User: What is the target, and where does the binder sit on it?

Advisor: It is a cold-shock protein from Pseudomonas, or possibly one domain of it. The site is a patch of strands and the loops around them.

User: Here are the starting sequences, each numbered sequentially rather than by an antibody scheme.

Target: MEKLTGTIKSFTVETSFRGSDYEAVVTPDNGGPDIKIKGSNLNPSLKPGEKVTYLTTTDPKGNRYYTLNS

Nanobody (VHH): DVQLVESGGGLVHPGGSLRLSCAASGRTSSINGMGWFRQAPGKDREFVAAILLRFNISYYADSVQGRFTISRDNDKNSVYLQMNSLKPEDTAVYYCAAHKSLDFFTSVSDVDYWGRGTQVTVSS

Predicted starting complex, target first:
Amino acid sequence: MEKLTGTIKSFTVETSFRGSDYEAVVTPDNGGPDIKIKGSNLNPSLKPGEKVTYLTTTDPKGNRYYTLNS
Amino acid sequence: DVQLVESGGGLVHPGGSLRLSCAASGRTSSINGMGWFRQAPGKDREFVAAILLRFNISYYADSVQGRFTISRDNDKNSVYLQMNSLKPEDTAVYYCAAHKSLDFFTSVSDVDYWGRGTQVTVSS
Repeated sequence: MEKLTGTIKSFTVETSFRGSDYEAVVTPDNGGPDIKIKGSNLNPSLKPGEKVTYLTTTDPKGNRYYTLNS
Repeated sequence: DVQLVESGGGLVHPGGSLRLSCAASGRTSSINGMGWFRQAPGKDREFVAAILLRFNISYYADSVQGRFTISRDNDKNSVYLQMNSLKPEDTAVYYCAAHKSLDFFTSVSDVDYWGRGTQVTVSS
């Protein structure tokens, strides 16, 4: 499983009764389409243009998942 | 290098609930997935539920979906299996499992570390 790099294109936070959830759109450095990464409780908030690292995994059906929690 | 210790097994009537715990110790920073397998008498050990720790993704065998819930402590190396609406068919030894890869794991061969197991018996 690999640790990858990219650039934040957008970052939003929504607060709910369950806490704070984020949604990030990341442009991968290695090319390919922008990816949407969802998660919770990321601190600090990220801004467009910031460099990030992210992880990926794929389930047996071929669905791909991403996280900023490294 | 990693030790897994289960607790919480026991005897319960059909329709009842139990909560299993698994505590990991040792070189736990290498663990990226934790979960539960079970083995009924005369049957192969089978996947029950797991969580991919960095992704916070929980997934379940079809036979327990909607009845069992896996969870974890944020600051501890412990996972829990809440088992509701228990059936006689859930009777088994339940084993905590851990694995180093970031991949989904559902096969016995994917598991890097096993606990000793805890007995769950669902009977009238």

Which residues form the site?

Advisor: The target's strands contribute L55 to D59 and Y65 to T67, and its loops add M1, P60, N69 and S70. The nanobody meets them with CDR2 and CDR3. Every structure and outcome here is computed, and none is measured.

User: The first mutant combines F55L and F104Q. In CDR2, F55 rests on target L55, T56, T57, Y65, Y66 and T67. In CDR3, F104 covers target T57 to P60 and Y65. Where does it land relative to the starting design?

Advisor: Far below it, with no reliable binding pose predicted. Losing two broad rings probably removes much of the buried surface, though neither mutation is isolated.

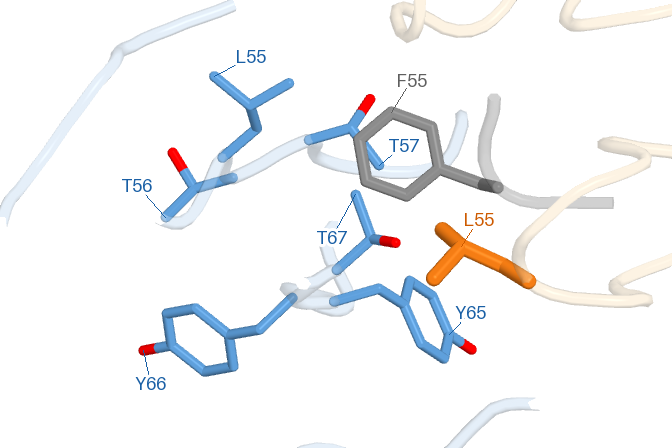
F55L beside target L55 to T57 and Y65 to T67, with the old side chain gray, the new one orange and the target blue. In every panel, a dashed line is a polar contact in that particular model; the description keeps to bonds found in a majority of the models.

User: Next come L52I and R54G in CDR2. L52 grazes target T57. R54 has a backbone hydrogen bond to target T67, and both touches S70 and bonds to its backbone. What is the impact on binding strength?

Advisor: Predicted strength drops steeply, and no convincing pose emerges. Glycine gives up the side chain and may loosen the loop, but L52I could contribute too.

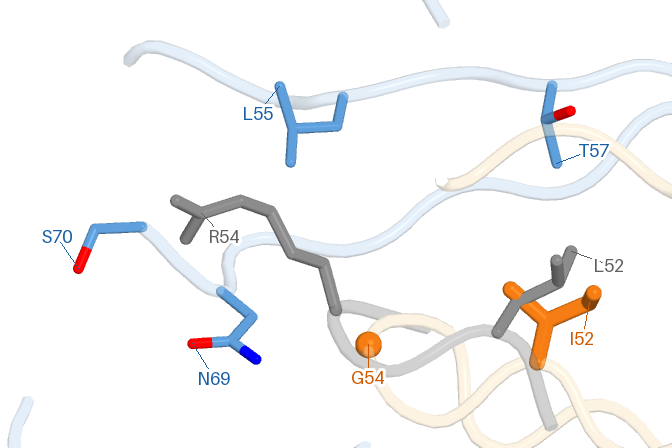
R54G and L52I with target L55, T57, N69 and S70.

User: CDR2's I57 leans on target Y65. If we make I57M, do we lose affinity?

Advisor: Yes, predicted affinity falls. Methionine still reaches Y65, so the contacts don't explain the loss. Its flexible chain may fit less snugly than branched isoleucine.

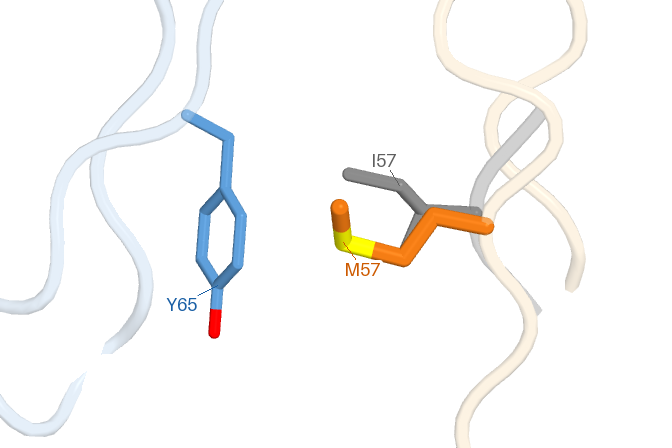
I57M with target Y65.

User: R54L replaces the arginine bonded to target T67 and S70, alongside D110E at a CDR3 position without steady target contact. How does this mutant compare?

Advisor: It is predicted above the starting design and becomes the incumbent, carrying both mutations forward. L54 loses the S70 hydrogen bond, but its backbone bonds to target T67 and N69 while it nestles against N69 and S70. E110 has no steady contact either, so leucine's fit is the likelier cause, though unproven.

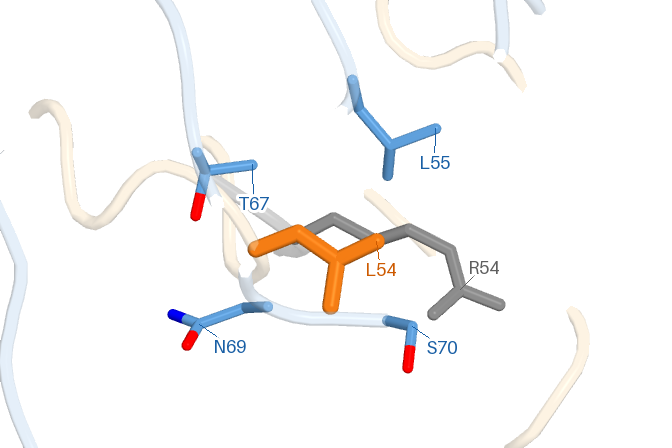
R54L with target L55, T67, N69 and S70.

User: I57V shortens the side chain on target Y65, and H99R changes a CDR3 residue with no lasting target contact. What happens to binding strength?

Advisor: It is predicted to decrease. V57 still touches Y65, R99 finds no steady partner, and binder D103 gains a hydrogen bond to target M1's backbone. However, the backbone bonds from binder L54 to target N69 and from binder L102 to target T57 disappear, which may explain the decline.

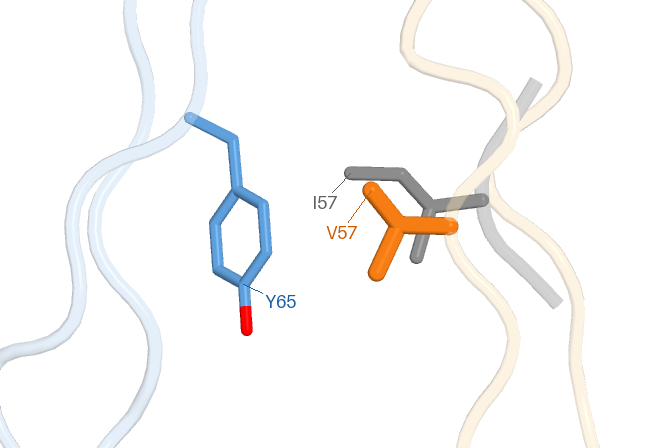
I57V with target Y65.

User: If we make I57V alone, against that same Y65, do we lose affinity?

Advisor: Yes, modelled affinity falls without H99R. The Y65 contact stays and binder L54 now touches target L55, but the same backbone bonds vanish. Isoleucine's extra carbon may help seat the whole binder.

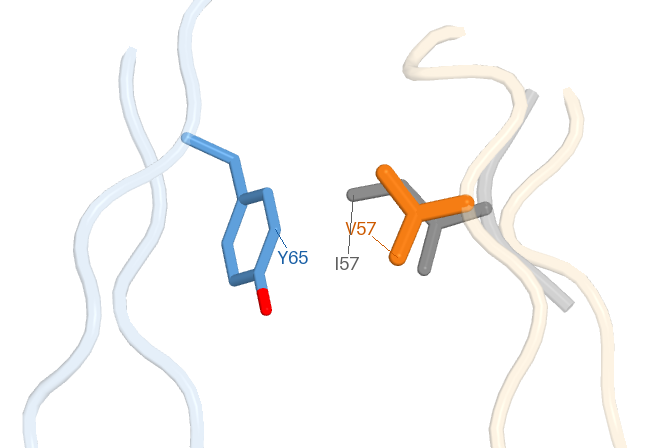
I57V on its own, with target Y65.

User: Where does F104V, replacing the ring over target T57 to P60 and Y65, land relative to the incumbent?

Advisor: Below it, by prediction. Valine reaches only P60. Elsewhere, binder F55 and D103 pick up target M1, and binder Y59 meets P60, but the backbone bonds to target T57, T67 and N69 are lost. Valine seems too small to span this surface, letting the binder shift.

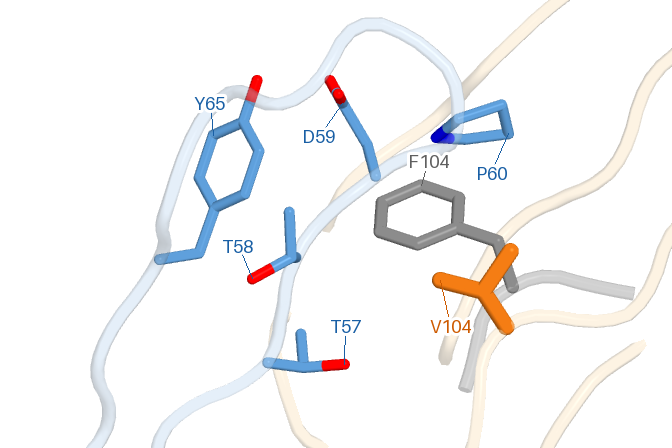
F104V with target T57 to P60 and Y65.

User: CDR3's L102 touches target M1 and L55, and its backbone bonds to target T57. What does L102I do to binding strength?

Advisor: Predicted strength increases, and this mutant becomes the incumbent. I102 keeps only the M1 contact, while neighbouring D103 takes over hydrogen bonding to T57. Branching closer to the backbone may position the loop to favor that exchange.

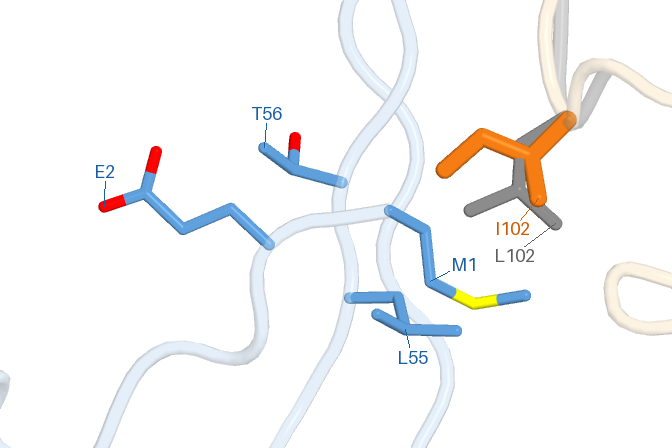
L102I with target M1, E2, L55 and T56.

User: Binder L54 bonds to target T67 and N69 and touches S70, while I57 rests on target Y65. Do L54P and I57L together cost affinity?

Advisor: Yes, predicted affinity falls sharply. The T67 bond and Y65 contact survive, but P54 loses N69 and S70, and the bond to target T57 passes from D103 to I102's backbone. Proline is rigid and lacks a backbone NH, so it may suit this loop poorly, although I57L could share responsibility.

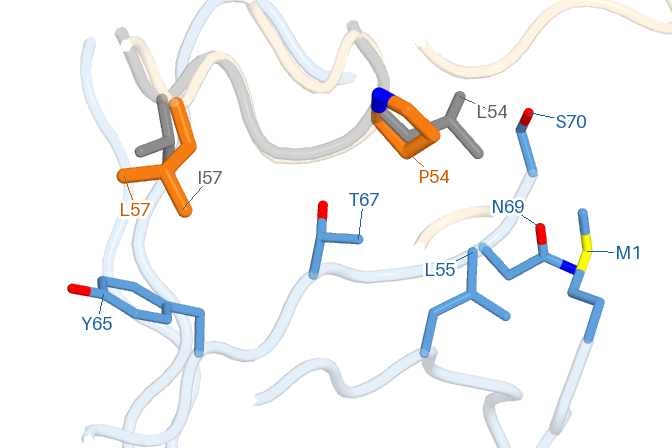
L54P and I57L with target M1, L55, Y65, T67, N69 and S70.

User: CDR3's D103 hydrogen-bonds to target T57. Where does D103F land?

Advisor: Below the incumbent in the predictions. The ring lies against T57, and binder I102 regains its backbone bond there. A polar partner apparently suits this threonine better than extra nonpolar surface.

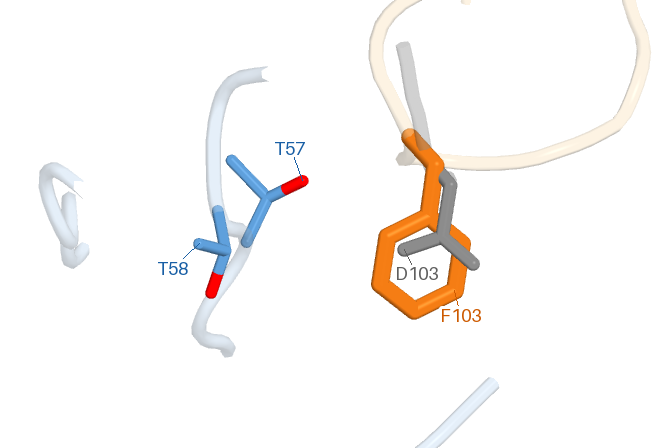
D103F with target T57 and T58.

User: I57L and F104L alter two residues that touch target Y65, with F104 also covering target T57 to P60. What is the effect on binding strength?

Advisor: A large predicted decrease, with no trustworthy pose. Leucine is hydrophobic but probably cannot replace a flat ring at 104, though I57L clouds that reading.

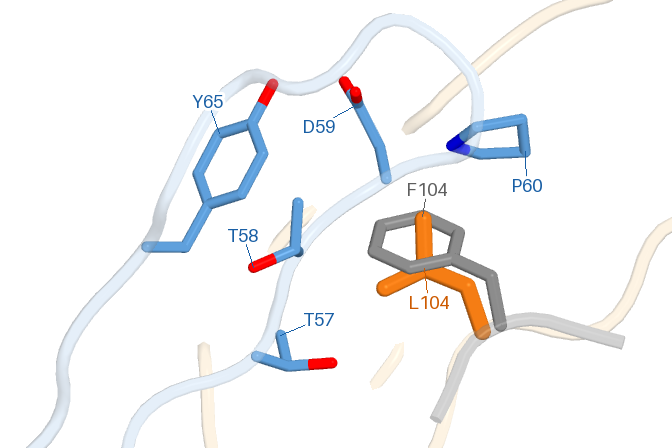
F104L with target T57 to P60 and Y65.

User: If we pair I57V with F104I at those same contacts, do we lose affinity?

Advisor: Yes, expected affinity drops heavily, and the pose is again uncertain. Shrinking either position alone is already predicted to hurt, so weakening both sides of the Y65 contact plausibly compounds the loss.

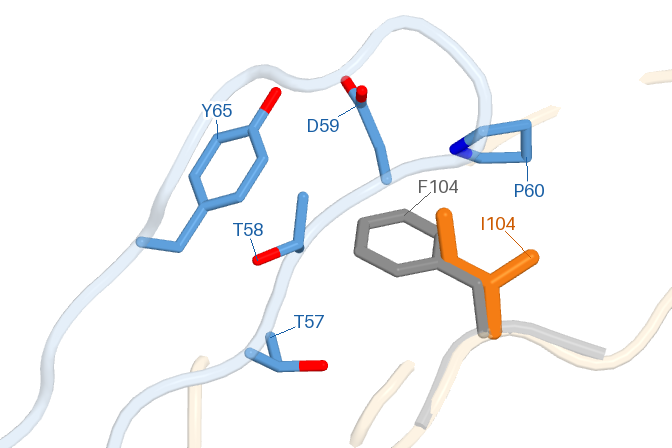
F104I laid onto the earlier design's pose, with target T57 to P60 and Y65.

User: How does L54Y compare, replacing the leucine that bonds to target T67 and N69 and sits against S70?

Advisor: It is predicted far below the incumbent. Tyrosine keeps T67 and S70 and adds target L55, but loses N69 entirely. The bulky ring seems unable to settle where leucine does.

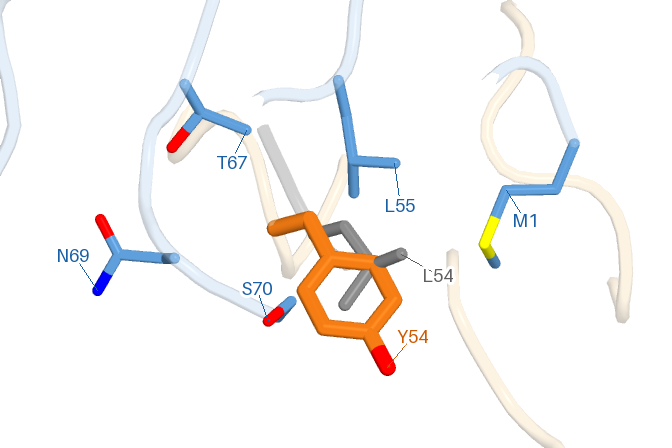
L54Y with target M1, L55, T67, N69 and S70.

User: L54F changes that same leucine by target T67, N69 and S70, while F104W enlarges the ring over target T57 to P60 and Y65. What happens to binding strength?

Advisor: Computed strength decreases greatly. F54 keeps T67 and S70 and reaches target M1 and L55, but loses N69. W104 retains the old contacts and adds hydrogen bonds to T57 and T58's backbone. The resemblance to L54Y points toward position 54, leaving tryptophan's own effect unknown.

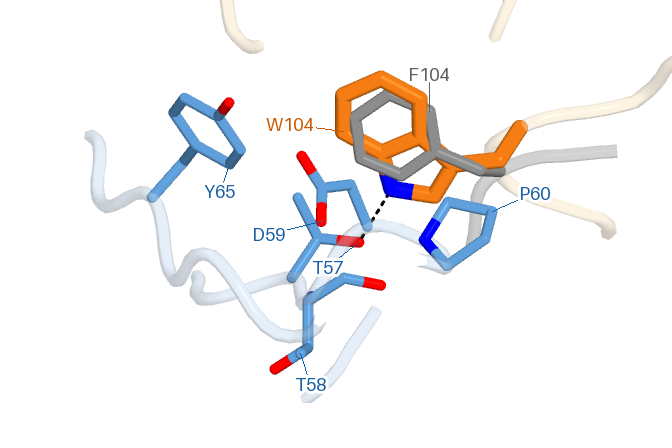
F104W with target T57 to P60 and Y65.

User: I102 touches target M1, and F104 spans target T57 to P60 and Y65. With I102T and F104Y, do we lose affinity?

Advisor: Yes, the predicted loss is large. T102 keeps M1 and makes a backbone bond to target T57, while D103 loses its bond there. Y104 holds T58 to P60 but leaves T57 and Y65. Either new hydroxyl might disturb the nonpolar packing.

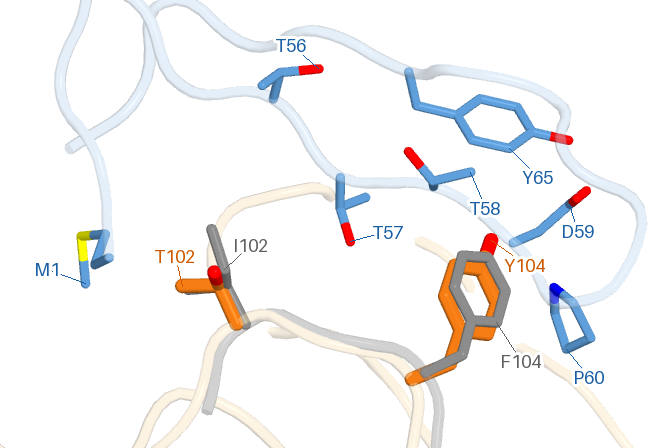
F104Y and I102T with target M1, T56 to P60 and Y65.

User: Where does F55V land, replacing the binder's ring over target L55 to T57 and Y65 to T67?

Advisor: Far below the incumbent, with no dependable pose predicted. This mutation stands alone, suggesting that the ring is an anchor bridging both strands, which valine is too short to do.

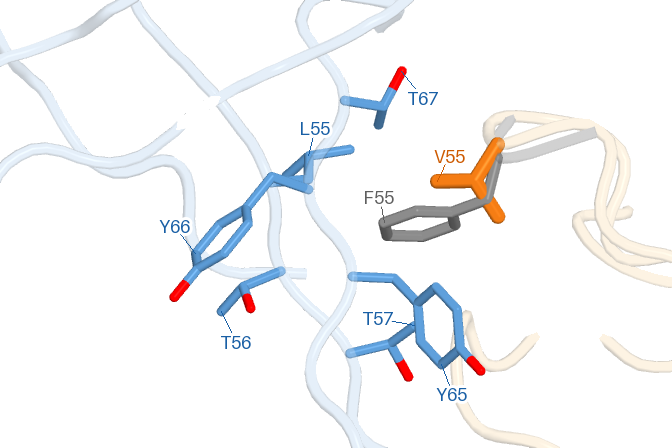
F55V laid onto the earlier design's pose, with target L55 to T57 and Y65 to T67.

User: Which design is best overall?

Advisor: The one carrying R54L, L102I and D110E. It is predicted to be far better than the start, with moderate confidence in its interface.

Final sequence: DVQLVESGGGLVHPGGSLRLSCAASGRTSSINGMGWFRQAPGKDREFVAAILLLFNISYYADSVQGRFTISRDNDKNSVYLQMNSLKPEDTAVYYCAAHKSIDFFTSVSEVDYWGRGTQVTVSS

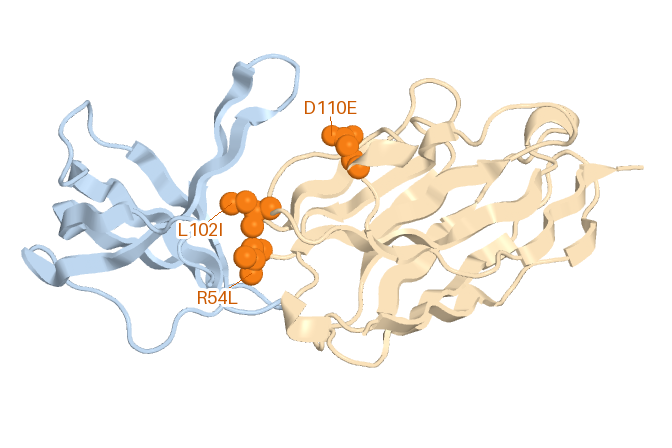
The final complex, with the target pale blue, the binder pale orange and the side chains that differ from the start as orange spheres.

User: What does this target want from a binder?

Advisor: The predictions favor two phenylalanine anchors: binder F55 across the target's strands, and F104 over target T57 to P60 and Y65. They also favor isoleucine at 57 against target Y65, leucine at 54 with backbone bonds to target T67 and N69, isoleucine at 102 against target M1, and aspartate at 103 bonding to target T57. E110 has no demonstrated role.

They argue against shrinking either anchor, methionine or valine at 57, phenylalanine at 103, and tyrosine at 54. Glycine, proline and phenylalanine at 54, leucine at 57, threonine at 102, and tyrosine or tryptophan at 104 also fare poorly, but appear only in paired mutations, so their individual effects remain uncertain.